# Engineering a nanobody against glutathione peroxidase

The target is glutathione peroxidase from *Halteria grandinella*.

Target sequence: MDTLKNSFHHYSAIDIDGNPISTLGSILPGKKCIMVVNVASRCGLTNIHYTQMTQLYKDYKEQGLEIIAYPCNQFGGQEPGTNSEIKEFAQKKYGAEYPIMGKVDVNGANEAEVYKFMKAGTLPKVKQVHWNFGKFLVNGRGQVLSYHHPQTMPLDMIDDIKNCLKD

Starting nanobody, numbered sequentially along the chain: QVQLVESGGGLVQAGDSLRLSCAASGRYDDIYMLGWFRQAPGKERERVASIEWYGGGTDYADSVKGRFTISRDNAKRTLYLQMNTLKPEDTAVYYCAAAEYGEYDYWGQGTQVTVSS

Modelled complex:
């Protein structure tokens, strides 16, 4: 029987290299705000999102921002590559230095448990992630603060991130 | 809620061209994919073409590649299907559709295209 979890920090993951992460909190020491984003390499929103996420990370990681990317192929089949191809694309082309997880589902019967948690934790609750590049903000205590639609650009979220960092 | 209304269907001869339009009204901020589908009598509805709302990437069914072109005009909130070199097997009711969550949740009423030999 699954244990009820009440913090983002308590969920597990497998990173893009296939390494298990028993709790997400173990990769977040000292982090005050986590932007969790489902990503895709072949979406019309890909270039602007990855470019702006690199800028955000550069500007805010020393203030306690973390970004965690979850590749997901559920929206238009726009993340068809292997984890190795996805990693190379994000890191080599866009300089992504934040953690990237292995490909997951974010909606439906096989959705990652952490996405179920994040969707349930917003007010109002998010029933489904809308498209590639849905974004959740999570505070340093592991509480979900907000969900931001794919069309909201990362740099348009700076005020939300600043509030999240001092929450 | 998006409302979709197709127009431009009709009776044409094999080899002719026809352009379908789909006027969209209502809220657009949650729509990420648009498409044209068709259904011939006694057959299942099939996807003909799709276009991303953001970024404009297109995809086509093999049976129409090189003959049909999907496009859109964001200022007019209109989706188009240019159908060239029409064949009798293109005869169907054509539907405009919009997807919110990777599923096509919004559909027009359909417009009949009939291609005679």
């Amino acid at each position: 029987m699954d244990t009820l979890k009440n913090s983002f920090h308590h969920y597990s993951a497998i990173d893009i290299d296939g390494n298990p992460i028993s709790t997400l909190g173990s990769i977040l020491p000292g982090k005050k705000c986590i932007m969790v984003v489902n990503v895709a390499s072949r979406c019309g929103l890909t270039n602007i999102h990855y470019t702006q996420m690199t800028q955000l990370y550069k500007d805010y990681k020393e203030q306690g921002l973390e970004i965690i990317a979850y590749p997901c192929n559920q929206f238009g089949g726009q993340e068809p590559g292997t984890n190795s191809e996805i990693k190379e694309f994000a890191q080599k082309k866009y300089g992504a230095e934040y953690p990237i997880m292995g490909k997951v589902d974010v909606n439906g019967a096989n959705e990652a448990e952490v996405y179920k948690f994040m969707k349930a934790g917003t007010l109002p609750k998010v029933k489904q992630v809308h498209w590639n590049f849905g974004k959740f903000l999570v505070n340093g205590r592991g509480q979900v603060l907000s969900y931001h639609h794919p069309q909201t650009m990362p740099l348009d979220m700076i005020d939300d991130i600043k509030n999240c960092l001092k929450d | 809620q998006v409302q979709l209304v197709e127009s431009g269907g009709g009776l044409v001869q094999a080899g002719d061209s026809l352009r379908l339009s789909c006027a969209a009204s209502g809220r657009y901020d949650d729509i990420y994919m648009l498409g044209w589908f068709r259904q011939a009598p006694g057959k299942e509805r099939e996807r003909v073409a799709s276009i991303e709302w953001y970024g404009g990437g297109t995809d086509y069914a093999d049976s129409v590649k090189g003959r049909f072109t999907i496009s859109r005009d964001n200022a007019k909130r209109t989706l188009y299907l240019q159908m060239n070199t029409l064949k009798p097997e293109d005869t169907a009711v054509y539907y405009c559709a919009a997807a919110e969550y990777g599923e096509y949740d919004y559909w027009g009423q359909g417009t009949q295209v009939t291609v005679s030999s």

All structures and binding outcomes here are computed, not measured.

## The loops around target H130 and W131

The first candidate, Y32F+Y101G, is expected to be a weaker binder than the starting nanobody. Binder Y32, in CDR1, lies against target H130, W131 and P150 and hydrogen-bonds to Q151. Binder Y101, in CDR3, covers target Q128, V129 and H130 and hydrogen-bonds to H130. The replacements remove a hydroxyl from one tyrosine and the entire side chain from the other, and no reliable binding arrangement emerges.

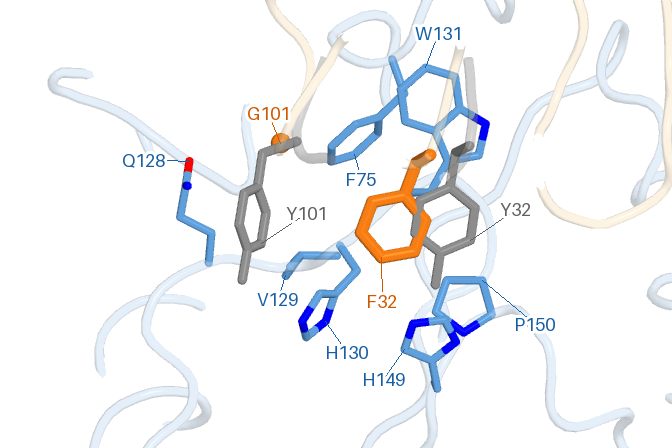
Y32F+Y101G near target Q128, H130, W131 and P150, with old side chains gray, new ones orange and target residues blue. Here and below, any dashes link polar atoms that lie close in one sampled model; the discussion ignores those that don't recur across predictions.

Y32R+G55F is predicted to destabilize the complex. A flexible, charged side chain replaces the ring beside target W131, while a bulky ring replaces a CDR2 glycine that grazes target G44. The new contacts are uncertain, and either replacement could be responsible.

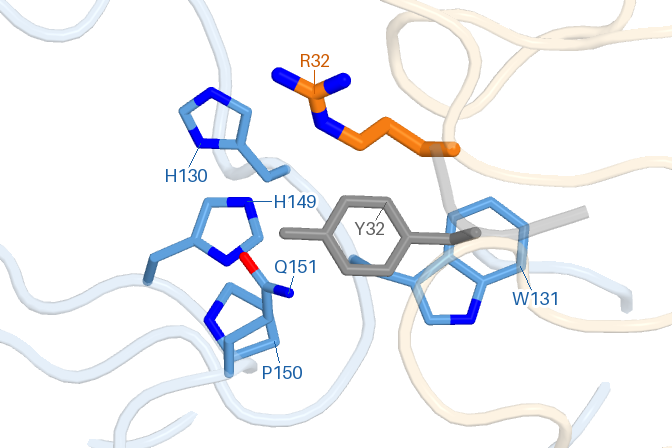
Y32R beside target H130, W131, P150 and Q151.

M33L, in CDR1, is superior by the score and becomes the current lead. Both methionine and leucine rest against target W131, so the contact partner is unchanged. Leucine is branched and less flexible, and may fit the indole ring at a smaller cost in conformational freedom.

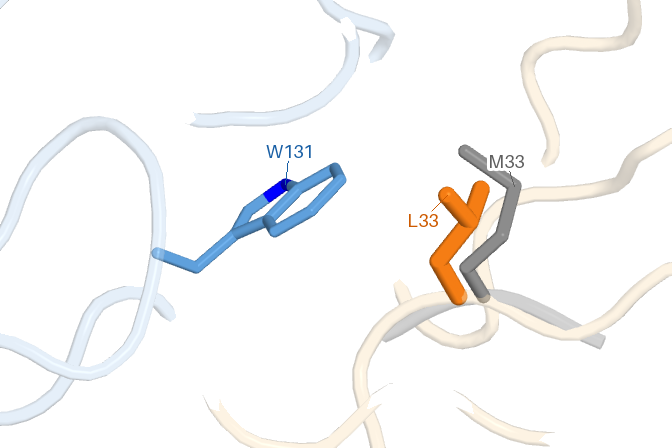
M33L next to target W131.

Adding D105S, in CDR3, is predicted to stabilize the complex, and the current lead now carries M33L+D105S. Neither aspartate nor serine touches the target consistently, so contacts do not explain the gain. Removing the negative charge may affect the loop's shape or electrostatics.

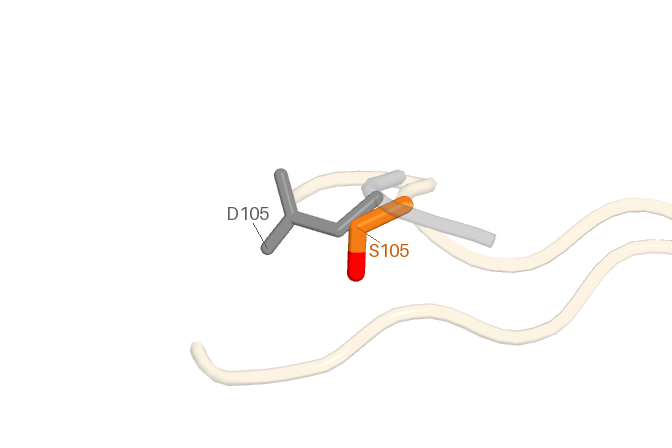
D105S, with no target residue close enough to be drawn.

Y32S+Y101W is far inferior to the current lead by the score. In that lead, binder Y32 packs against target Q151 as well as H130, W131 and P150, while binder Y101 meets target Q128 and H130. The candidate cannot be placed reliably. Serine may leave a gap and tryptophan may crowd its neighbors, but their effects are not separated.

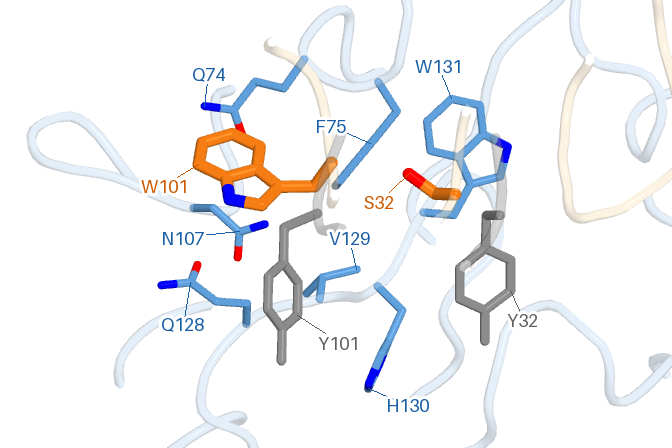
Y32S+Y101W among target F75, Q128, H130 and W131.

With Y32F alone, the nanobody is expected to be a much weaker binder. Phenylalanine retains the ring but lacks the hydroxyl, the likely source of the hydrogen bond to target Q151. Although the new geometry is unresolved, this small chemical difference suggests that aromatic packing is not enough here.

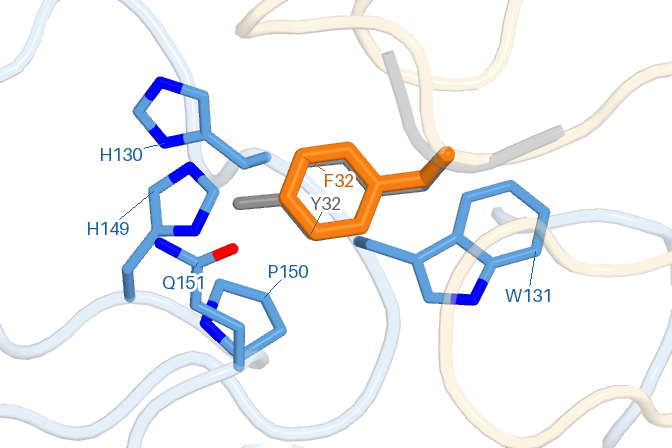
Y32F facing target H130, W131, P150 and Q151.

Y32F+Y101G, now made on the M33L+D105S background, is predicted to destabilize the complex greatly. It removes the hydroxyl near target Q151 and the ring against Q128 and H130, again leaving no dependable pose. Since Y32F is already costly alone, the pair says little about glycine itself.

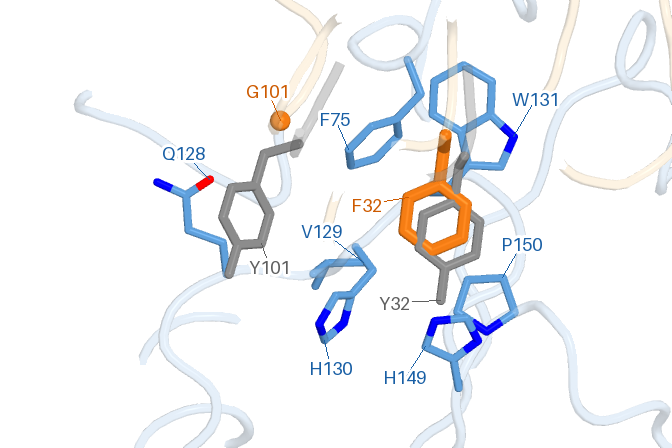
Y32F+Y101G with target Q128, V129, H130 and W131.

The single replacement Y101T is far inferior by the score. Tyrosine offers a broad face to target Q128 and H130, whereas the contacts of threonine cannot be assigned with confidence. Both carry a hydroxyl, so the ring and its reach are probably what this position needs.

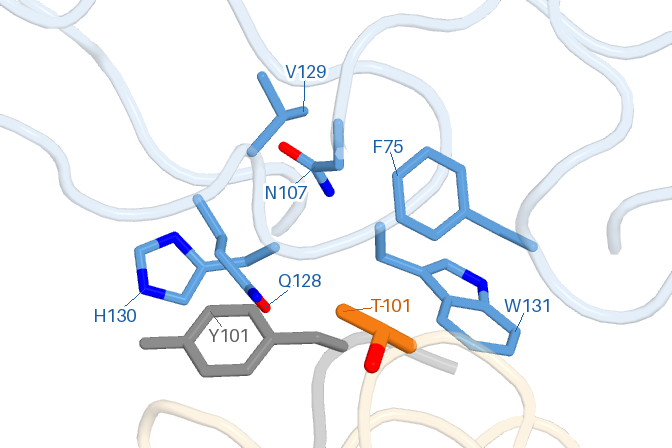
Y101T near target Q128, V129 and H130.

## The surface from target G44 to Q151, and neighboring binder positions

E52N, in CDR2, is expected to give a much weaker binder. In the current lead, E52 lies against target C43 and W131 and hydrogen-bonds to Q78 and the backbone of G44. Asparagine is shorter and neutral, and may be unable to bridge these partners, though the candidate has no trustworthy pose to confirm this.

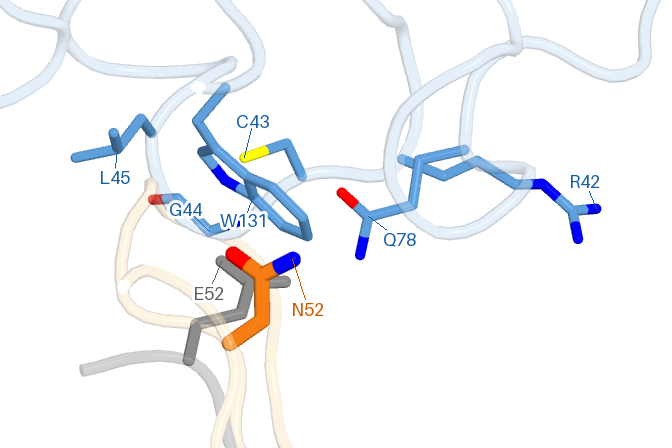
E52N laid onto the earlier design's pose, near target C43, G44, Q78 and W131.

D29R, in CDR1, is inferior by the score. Aspartate only brushes target Q151, while arginine packs against target H149 and hydrogen-bonds to it. These added contacts do not explain the loss. Reversing the charge or immobilizing a long side chain may cost more than the new interaction returns.

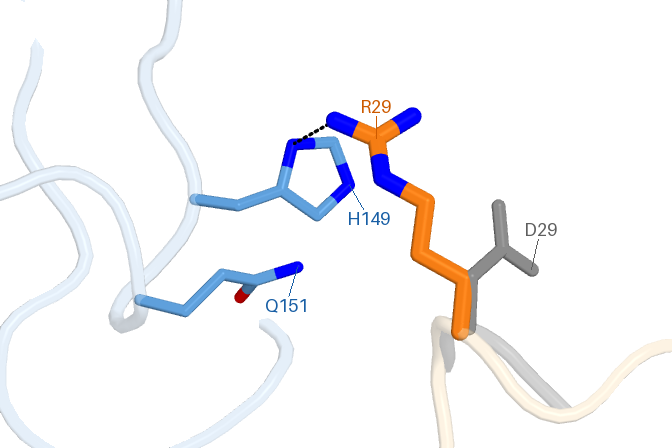
D29R beside target H149 and Q151.

Y32M is predicted to destabilize the complex severely. Methionine is hydrophobic, but supplies neither a flat ring for target H130, W131 and P150 nor a hydroxyl for Q151. Its placement is uncertain, and the result suggests that nonpolar bulk cannot stand in for tyrosine.

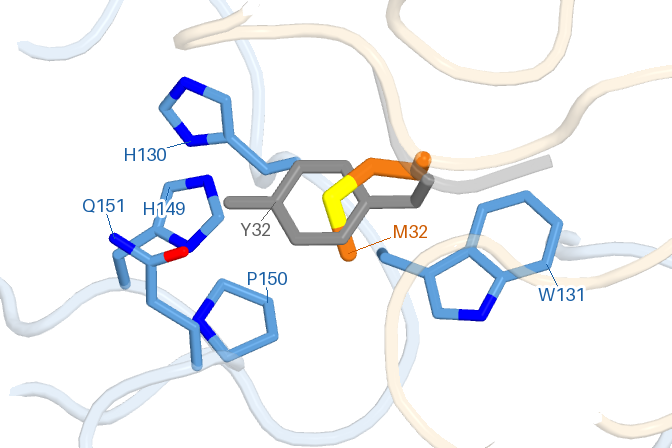
Y32M among target H130, W131, P150 and Q151.

The candidate Y28T+W53V is expected to be a stronger binder, and both replacements join the current lead. Position 28 in CDR1 and position 53 in CDR2 make no lasting target contact before or after, so direct interactions offer no explanation. Exchanging large aromatics for small, branched residues might help the loops position binder Y32, E52 and Y54. The gain belongs to the pair, as neither is tested alone.

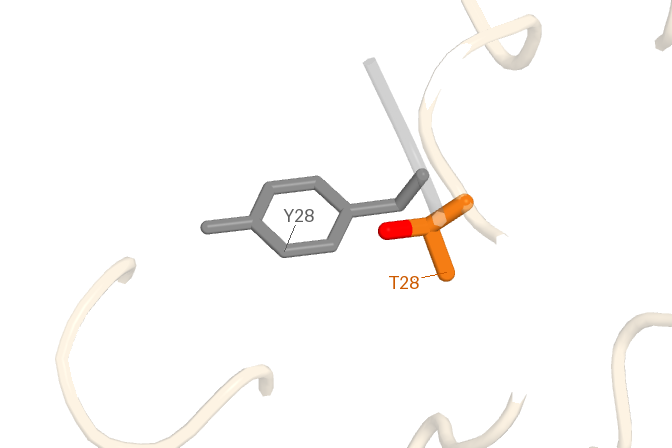
Y28T, with no target residue near enough to appear.

## The CDR contacts with target G44, L45 and H130

By the score, Y54V+Y101T is far inferior to this new lead. Binder Y54, in CDR2, spans target L45 and Q151, and valine may be too short to do so. No convincing bound arrangement is found. However, Y101T is damaging by itself in the earlier background, so the share due to Y54V is unknown.

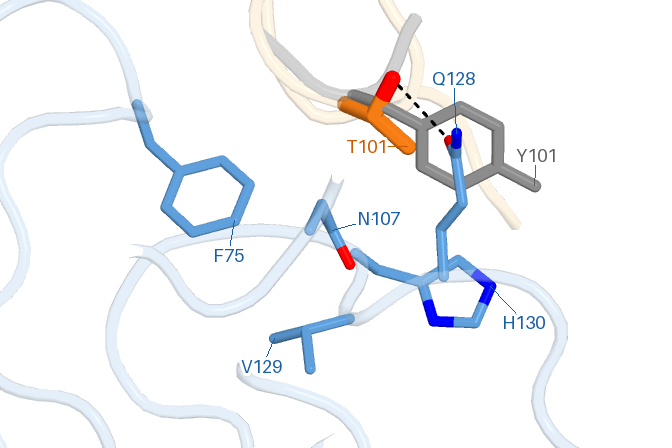
Y101T alongside target F75, Q128, V129 and H130.

G57S+Y101P is predicted to destabilize the complex strongly. Serine adds a side chain where CDR2 skims target G44, while proline removes the ring against target Q128 and H130 and restricts the CDR3 backbone. The new contacts are undetermined. Loss of the ring would fit the Y101T result, although serine may contribute.

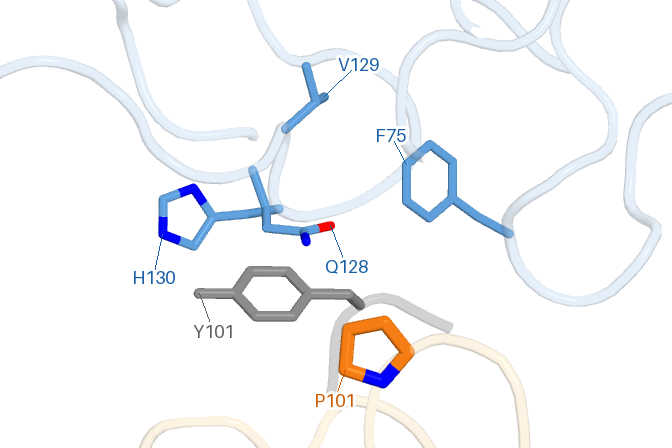
Y101P near target F75, Q128, V129 and H130.

With Y32N, the nanobody is expected to be a much weaker binder. Asparagine still touches target W131 and forms a hydrogen bond to the H130 backbone, but loses P150 and Q151. The effects spread: binder D30 loses its packing and hydrogen bond with target H130, and binder Y54 leaves target L45 and gains W131 and H149. Tyrosine at position 32 therefore appears to keep the surrounding interface aligned.

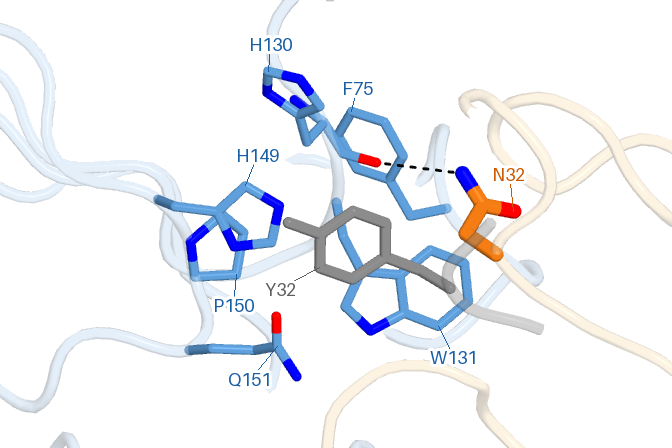
Y32N with target H130, W131, H149, P150 and Q151.

E52T is far inferior by the score. Threonine can form hydrogen bonds, but lacks the length and charge of the glutamate that links target G44 and Q78. As with asparagine, the binding geometry is unclear, and the two results together suggest a need for reach, a carboxylate or both.

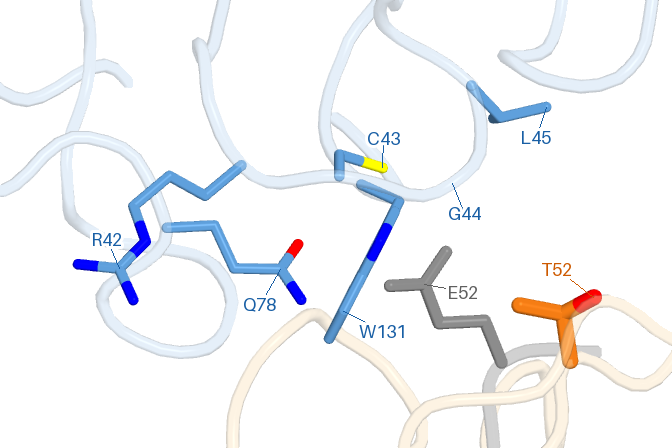
E52T facing target C43, G44, Q78 and W131.

D30T+Y54S is predicted to destabilize the complex greatly. It removes the CDR1 carboxylate at target H130, where binder D30 packs and hydrogen-bonds, along with the CDR2 ring against target L45 and Q151. The candidate cannot be positioned with confidence, and either loss or both could matter.

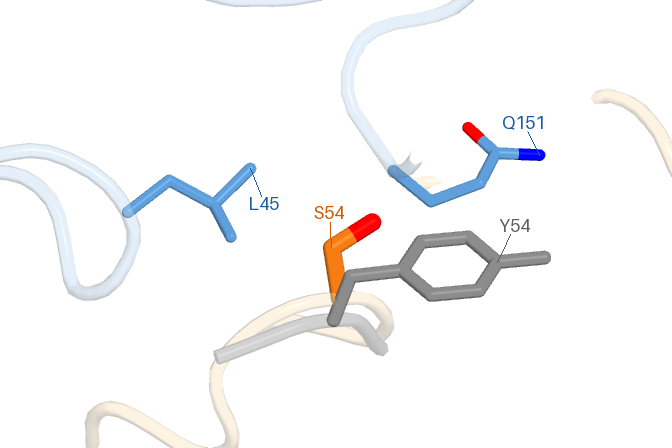
Y54S laid onto the earlier design's pose, beside target L45 and Q151.

## The interface as a whole

The best design carries Y28T+M33L+W53V+D105S. It is expected to be a much stronger binder than the starting nanobody, and its interface is modelled with moderate confidence.

Final sequence: QVQLVESGGGLVQAGDSLRLSCAASGRTDDIYLLGWFRQAPGKERERVASIEVYGGGTDYADSVKGRFTISRDNAKRTLYLQMNTLKPEDTAVYYCAAAEYGEYSYWGQGTQVTVSS

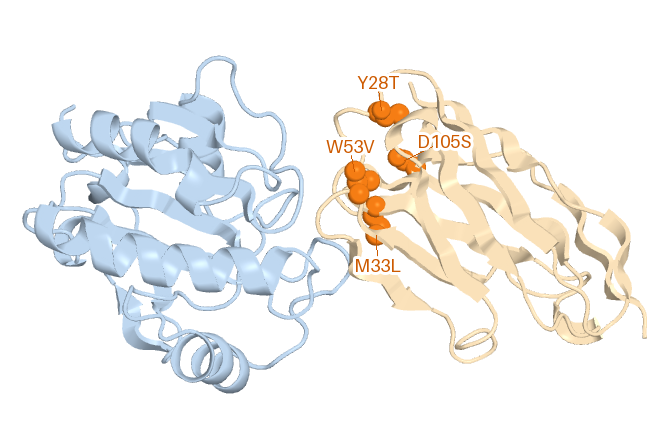
The final complex, with the target pale blue, the binder pale orange and side chains that differ from the start as orange spheres.

The predictions favor a binder that surrounds target H130 and W131 with aromatic packing and well-placed hydrogen bonds. Binder position 32 calls for tyrosine, with its ring against target H130, W131 and P150 and its hydroxyl available to Q151. Position 52 favors glutamate, which reaches target Q78 and the G44 backbone. Position 101 favors tyrosine against target Q128 and H130, and position 33 prefers leucine to methionine against target W131. Binder D30 and Y54 are also worth retaining, although the evidence for them comes from modelled contacts and paired replacements.

The predictions disfavor shortening the side chains at binder positions 32, 52 and 101, removing the Y32 hydroxyl, or placing arginine at position 29 despite its added hydrogen bond. They favor keeping the main contacts, refining hydrophobic packing conservatively, and using smaller residues away from direct contact: T28 with V53, and S105.